# Mutating a nanobody against a DUF7660 protein

Target, a DUF7660 domain-containing protein from a Chitinophagaceae bacterium: MQFPDTNNINSRESFIEFIELLHADLNQNKEKWENSTLETFLETLAQYAKDIQGYYDYSTPGINADTPSWKVFADMLIGASVYE

Starting nanobody: EVQLQASGGGFVQPGGSLRLSCAASGYIFAAILVGWFRQAPGKEREFVSAIKTRKSGKTYYADSVKGRFTISRDNSKNTVYLQMNSLRAEDTATYYCAPEFLGYDYDDTETYDYWGQGTQVTVSS

Here is the predicted structure of the unmutated complex.
Amino acid sequence: MQFPDTNNINSRESFIEFIELLHADLNQNKEKWENSTLETFLETLAQYAKDIQGYYDYSTPGINADTPSWKVFADMLIGASVYE
Amino acid sequence: EVQLQASGGGFVQPGGSLRLSCAASGYIFAAILVGWFRQAPGKEREFVSAIKTRKSGKTYYADSVKGRFTISRDNSKNTVYLQMNSLRAEDTATYYCAPEFLGYDYDDTETYDYWGQGTQVTVSS
Repeated sequence: MQFPDTNNINSRESFIEFIELLHADLNQNKEKWENSTLETFLETLAQYAKDIQGYYDYSTPGINADTPSWKVFADMLIGASVYE
Repeated sequence: EVQLQASGGGFVQPGGSLRLSCAASGYIFAAILVGWFRQAPGKEREFVSAIKTRKSGKTYYADSVKGRFTISRDNSKNTVYLQMNSLRAEDTATYYCAPEFLGYDYDDTETYDYWGQGTQVTVSS
């Protein structure tokens, strides 16, 4: 399963739906997750949060990761699952 | 405006070799993966090879190129290479490289973004 397009994650409701999809993906595709334990996920979440502005600078230059949003939080969670 | 640029294509005889490069100016390795795909006229873009851009450098190959092509990365140059050996007529295509930022499926064109121009590889007698 591919992660949803986070441009549509703009409310608490859509974020809840995203978290449910993320959880389902962990259950179904755990071996594909780089970080599938709580320890590695949280360690990488912190590291990806430091680096995420580089992603936006490449992909979507108008997004500033220092401005909190449902999209930025969702992107950080996806990064935590797959970022080395 | 940073985009990955594929280069190094050309004409080569069967059995020959080429090395393709995939580079961008600036900060290019926020991605999880860089992948090579190819498209022959009238066909869909198909997966060739991919490499993880951080730590492990894990590599992936389509069955049709395994053993003949080698993907690699040079961190000092922010460049990914595709060494293509033992080229065959069926390798003739436009080759594209693209990053994947937020995903793990290495062989799905829909998970890659920001496609640049391709480079033509023609294998002919």

The site comprised helical target residues, including Y48, Y55 and Y58, and loop residues, including W33, E34 and the C-terminal Y83 and E84. Numbering runs sequentially along each chain and follows no antibody scheme. None of these binders was made or assayed; all structures and outcomes were computed.

## CDR3 and the neighboring loops

Round 1 made E110S, and the predicted complex was about as tight as the starting one. Binder E110 had no stable contact, while serine formed a backbone hydrogen bond to target Q2. That bond brought no evident benefit, and the start remained the best design so far.

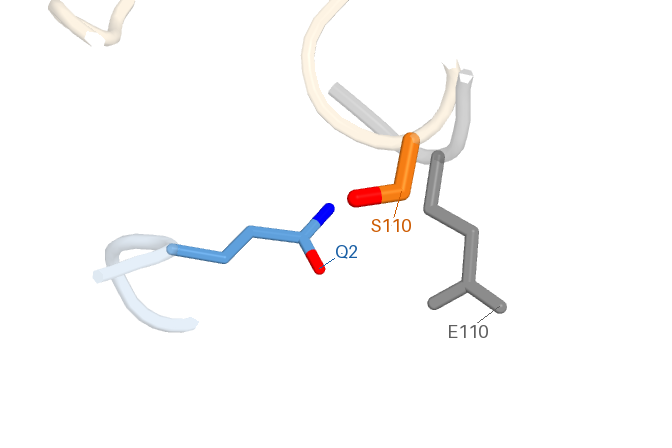
E110S beside target Q2, with the old side chain gray, the new one orange and the target blue. Throughout, dashed lines are the polar contacts of just the one model drawn; the discussion ignores those that don't recur across predictions.

After K52Q+D105E in round 2, the binder showed a large predicted loss in affinity, and the pair was dropped. Binder K52 had formed a salt bridge with target E34, and binder D105 another with target K32. The mutant could not be placed reliably. Removing the lysine's charge or lengthening the acid could each have upset a bridge.

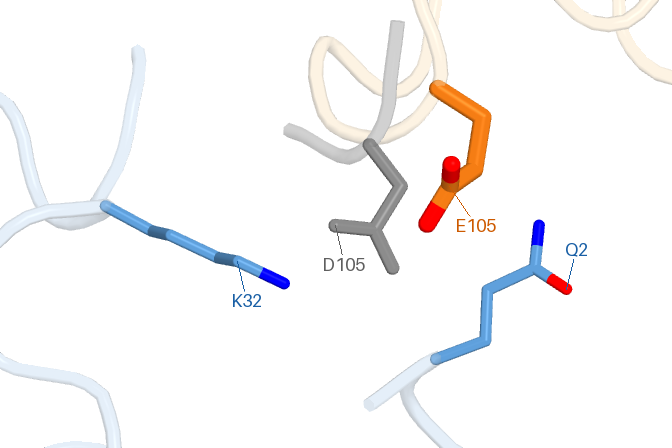
D105E with target Q2 and K32.

With F101M+Y114W in round 3, modelled binding came out about equal to the start, which was retained. Binder M101 lay against target Y55 and Y58, and binder W114 against target Y58 and S59, just as their predecessors had. These tyrosines apparently accepted other large, mostly nonpolar partners.

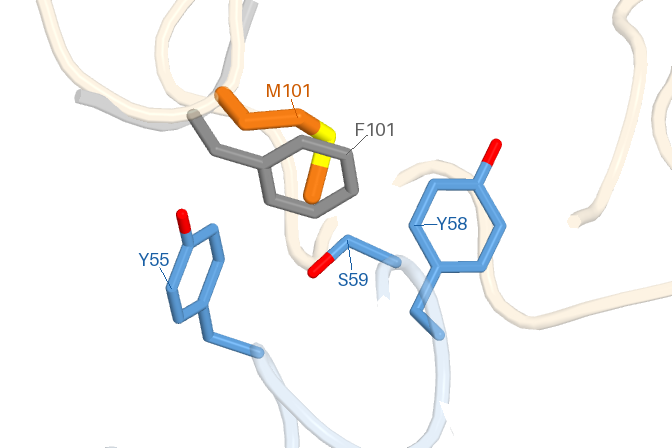
F101M with target Y55, Y58 and S59.

The L102T mutation in round 4 badly hurt predicted binding and was discarded. The leucine had nestled among target Y48, Y55, D75 and I78, and no dependable pose emerged without it. Shorter and more polar, threonine probably could not fill this largely hydrophobic patch.

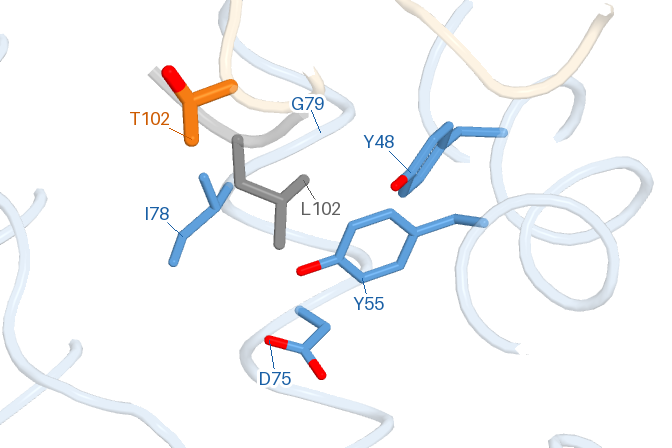
L102T among target Y48, Y55, D75 and I78.

Round 5 tried S56N+F101V, and the complex was predicted to be far looser, so neither was kept. Binder S56 had hydrogen-bonded to target E84 through both backbone and side chain, while binder F101 had covered target Y55 and Y58. The new binding geometry was uncertain. Valine may have lacked the reach of phenylalanine or methionine, or asparagine may have fitted poorly beside the glutamate.

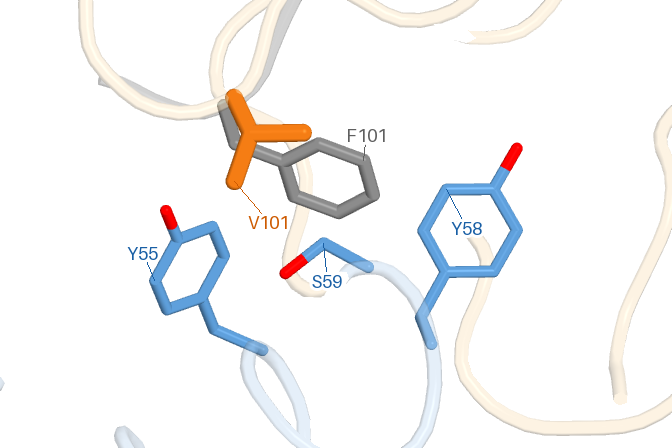
F101V with target Y55, Y58 and S59.

After R54N+S56K in round 6, computed affinity fell steeply, and the start was again retained. Binder R54 had rested on target Y83 and E84 and hydrogen-bonded to the tyrosine, close to the bonds made by binder S56. No trustworthy structure resulted. Both serine replacements had fared badly, consistent with a need for a small polar residue, but neither was tried alone.

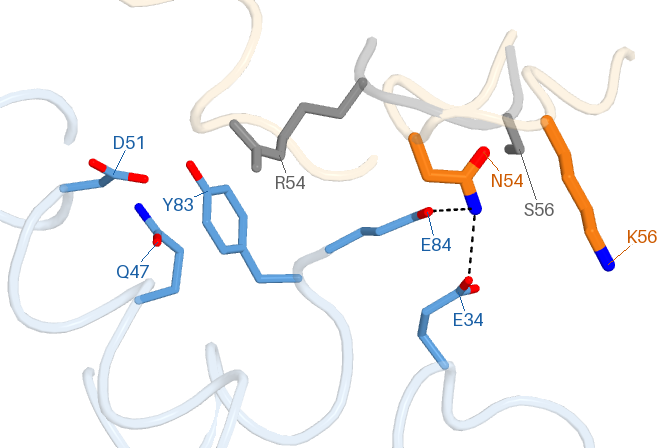
R54N+S56K with target E34, Y83 and E84.

With I28Y+Y104D in round 7, predicted binding came out far weaker, and both were set aside. Binder I28 had only grazed target Y58. Binder Y104 had lain among target F3, D25, K32, W33 and V82, hydrogen-bonding to D25, N29 and the M1 backbone. Losing that ring and putting an acid near target D25 seemed the likelier cause, although the mutations were not separated and the pose was unresolved.

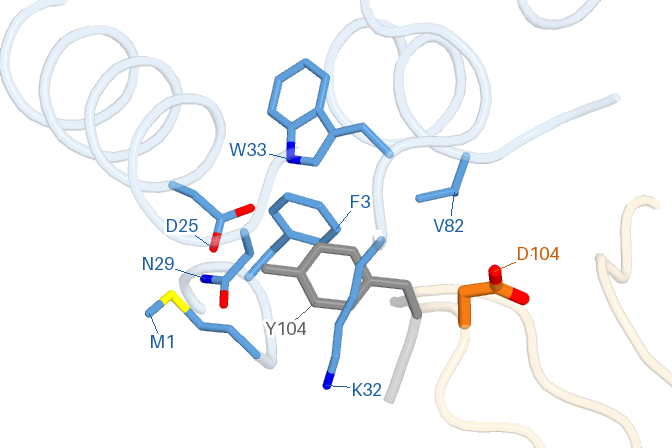
Y104D among target D25, N29, K32, W33 and V82.

## CDR1 and CDR3 along the tyrosine-rich helical face

The F29T mutation in round 8 helped predicted binding and gave the new best design so far. Binder F29 had made no lasting contact, whereas threonine touched target D51 and hydrogen-bonded to the backbone of target D51 and G54. Its short, hydroxyl-bearing side chain probably let the loop settle closer. In keeping with that, binder A30 gained contact with target Y48 and D51 and a backbone hydrogen bond to target Y83, although binder V2 left target Y58.

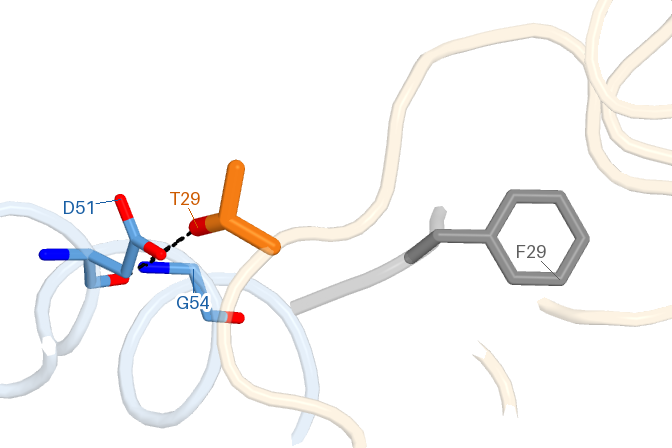
F29T with target D51 and G54, the old binder laid onto the new pose.

Round 9 added D113N to the F29T design, and the predicted complex was essentially no tighter or looser. The aspartate's hydrogen bond to target S59 gave way to asparagine packing against target Y58. Neither the charge nor that bond appeared essential, and the mutation was not carried forward.

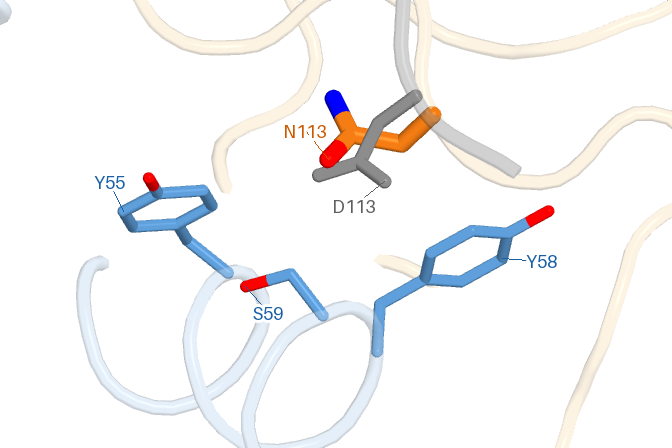
D113N with target Y55, Y58 and S59.

After A30G+L102W in round 10, expected affinity dropped far below that of the F29T design. Binder A30 had contacted target Y48, D51, Y55 and Y83, but glycine only brushed Y48, D51 and Y83. Binder W102 met target M1 and Y55, giving up the leucine's contacts with target Y48, D75 and I78. Binder T29 also lost its bond to target G54. Either mutation could have contributed, and neither was kept.

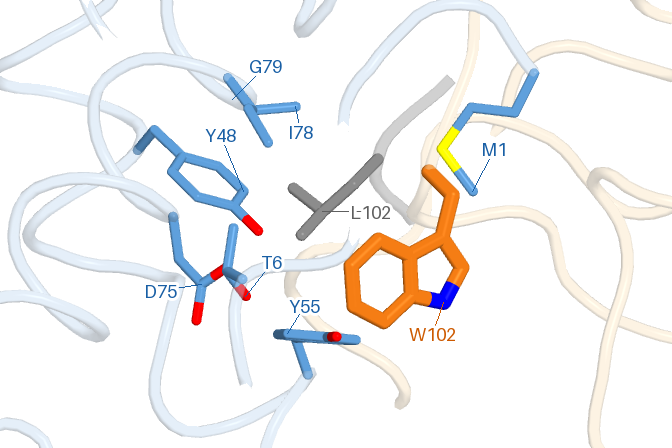
L102W with target M1, Y48, Y55, D75 and I78.

With L102W+D113N in round 11, modelled binding came out much weaker than for the best design so far, which stood. Binder W102 touched target F3, Y55, D75 and I78 but not Y48, and binder N113 lost the bond to target S59 without finding another partner. Hydrogen bonds from binder L4 to target Y58 and binder T29 to target D51 also disappeared. Since D113N alone had been neutral, suspicion fell on the tryptophan.

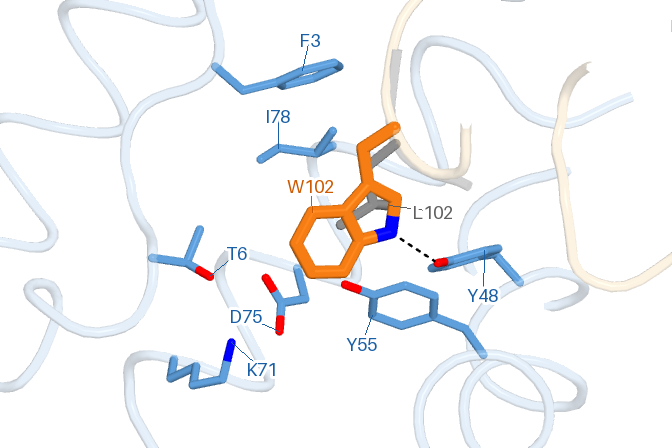
L102W with target F3, Y48, Y55, D75 and I78.

The L102W mutation alone, in round 12, severely hurt predicted binding and was rejected. Tryptophan kept the leucine's contacts with target Y55, D75 and I78 but again missed Y48, while binder A30 parted from target D51 and binder D113 lost its bond to target S59. Together with L102T, this suggested a patch fitted to leucine, where extra bulk disturbed the surrounding contacts.

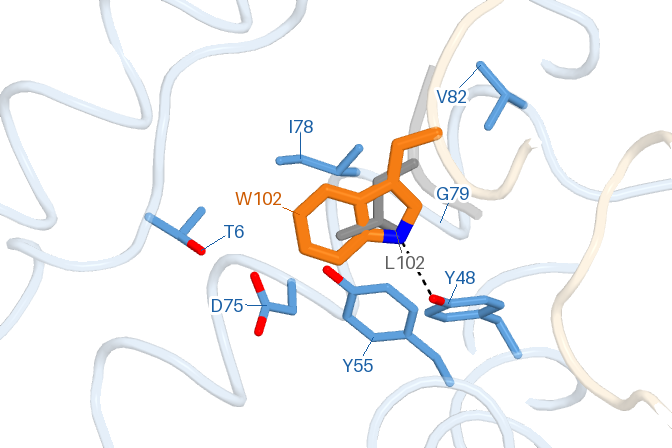
L102W with target Y48, Y55, D75, I78 and V82.

Round 13 combined K52R+L102W, and the complex was computed to be far looser than with the F29T design, which stayed. No reliable pose showed whether arginine preserved the salt bridge from binder K52 to target E34. Replacing the leucine was enough to explain the loss, so little could be learned about arginine.

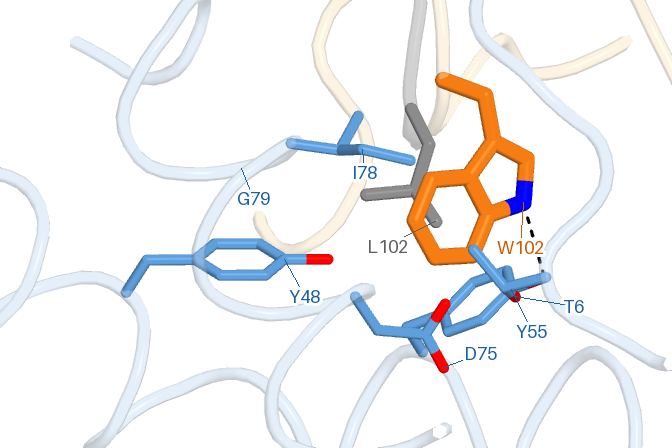
L102W with target Y48, Y55, D75 and I78.

After T29Y+A30P in round 14, the binder showed a predicted loss in affinity, and the pair was dropped. Binder Y29 still touched target D51 but lacked the threonine's hydrogen bonds. Binder P30 lay against target G54, Y55 and Y83, losing the alanine's contacts with target Y48 and D51 and its backbone bond to Y83. An aromatic ring may have been too large at position 29, and proline has no backbone NH to donate, but their effects were not separated.

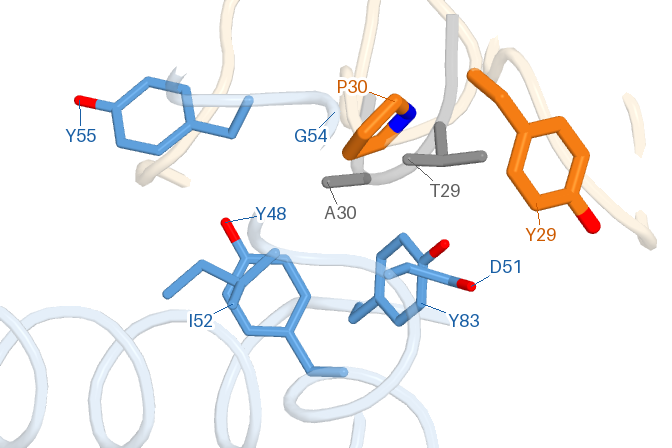
T29Y+A30P with target Y48, D51, G54, Y55 and Y83.

## Around the target's termini

With G57S in round 15, predicted binding came out level with the F29T design, which was retained. Binder G57 had skimmed target E84, and serine made no persistent contact. Hydrogen bonds appeared elsewhere, from binder Q3, K55 and F101 to target Y58, E84 and Y48 respectively, without an evident gain.

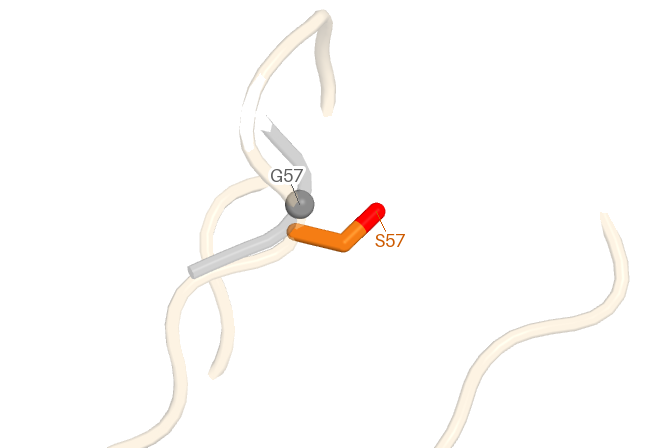
G57S, with no target residue near enough to draw.

The A31V+T111Y pair in round 16 helped predicted binding and was kept. Binder V31, like the alanine before it, only grazed target Y83. Binder T111 had leaned on target Q2, whereas tyrosine hydrogen-bonded to the backbone of target M1. Binder F101 gained a backbone bond to target Y48, and binder A30 lost contact with target Y55. The tyrosine's longer reach was a plausible cause, but valine might have helped shape CDR1, and neither was tried alone.

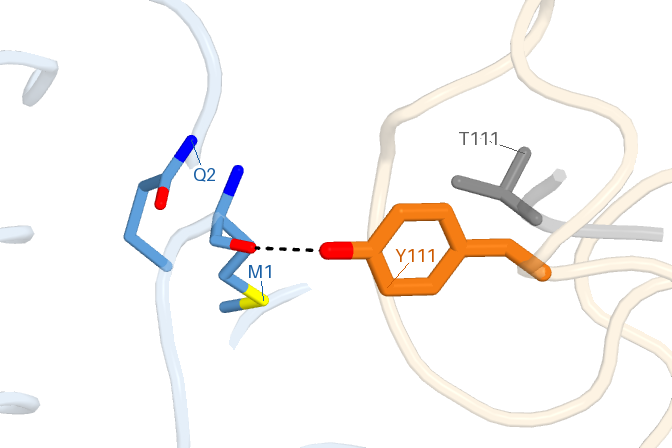
T111Y with target M1 and Q2.

## The whole interface

The best design overall carried F29T+A31V+T111Y and was predicted to bind far more strongly than the start, with a confidently modelled interface.

Final nanobody: EVQLQASGGGFVQPGGSLRLSCAASGYITAVILVGWFRQAPGKEREFVSAIKTRKSGKTYYADSVKGRFTISRDNSKNTVYLQMNSLRAEDTATYYCAPEFLGYDYDDTEYYDYWGQGTQVTVSS

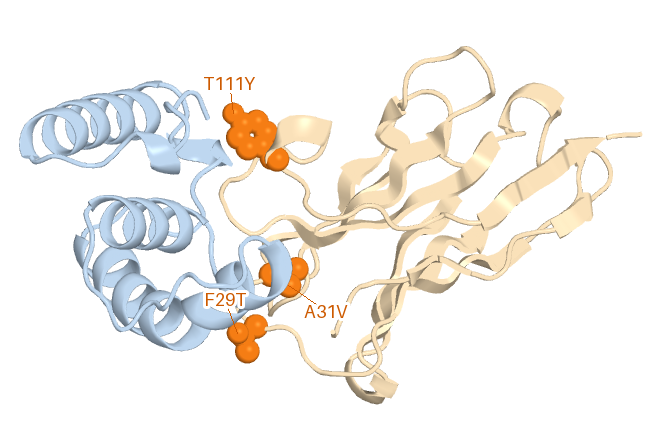
The final complex, with the target pale blue, the binder pale orange and side chains that differ from the start as orange spheres.

The predictions favored a CDR3 built around leucine at binder position 102, against target Y48, Y55, D75 and I78. In CDR1 they favored threonine at 29, small and able to hydrogen-bond to the target backbone at D51 and G54. Single mutations supported both preferences.

Evidence from paired mutations was less direct. It favored binder Y104 beside target D25 and W33, a large nonpolar residue such as phenylalanine or methionine at binder 101, alanine at 30, and V31 together with Y111. In CDR2, it favored keeping the positive K52 opposite target E34, and binder R54 and S56 as hydrogen-bonding partners for target Y83 and E84. Binder D105 was also retained, although it ended up bonded to target M1 instead of K32.

The clearest binder mutations to avoid, by these predictions, were threonine and tryptophan at 102. Aromatics at 29, glycine or proline at 30, valine at 101 and aspartate at 104 were also suspect. The substitutions tried at 57, 110, 113 and 114 could be tolerated but offered no predicted gain.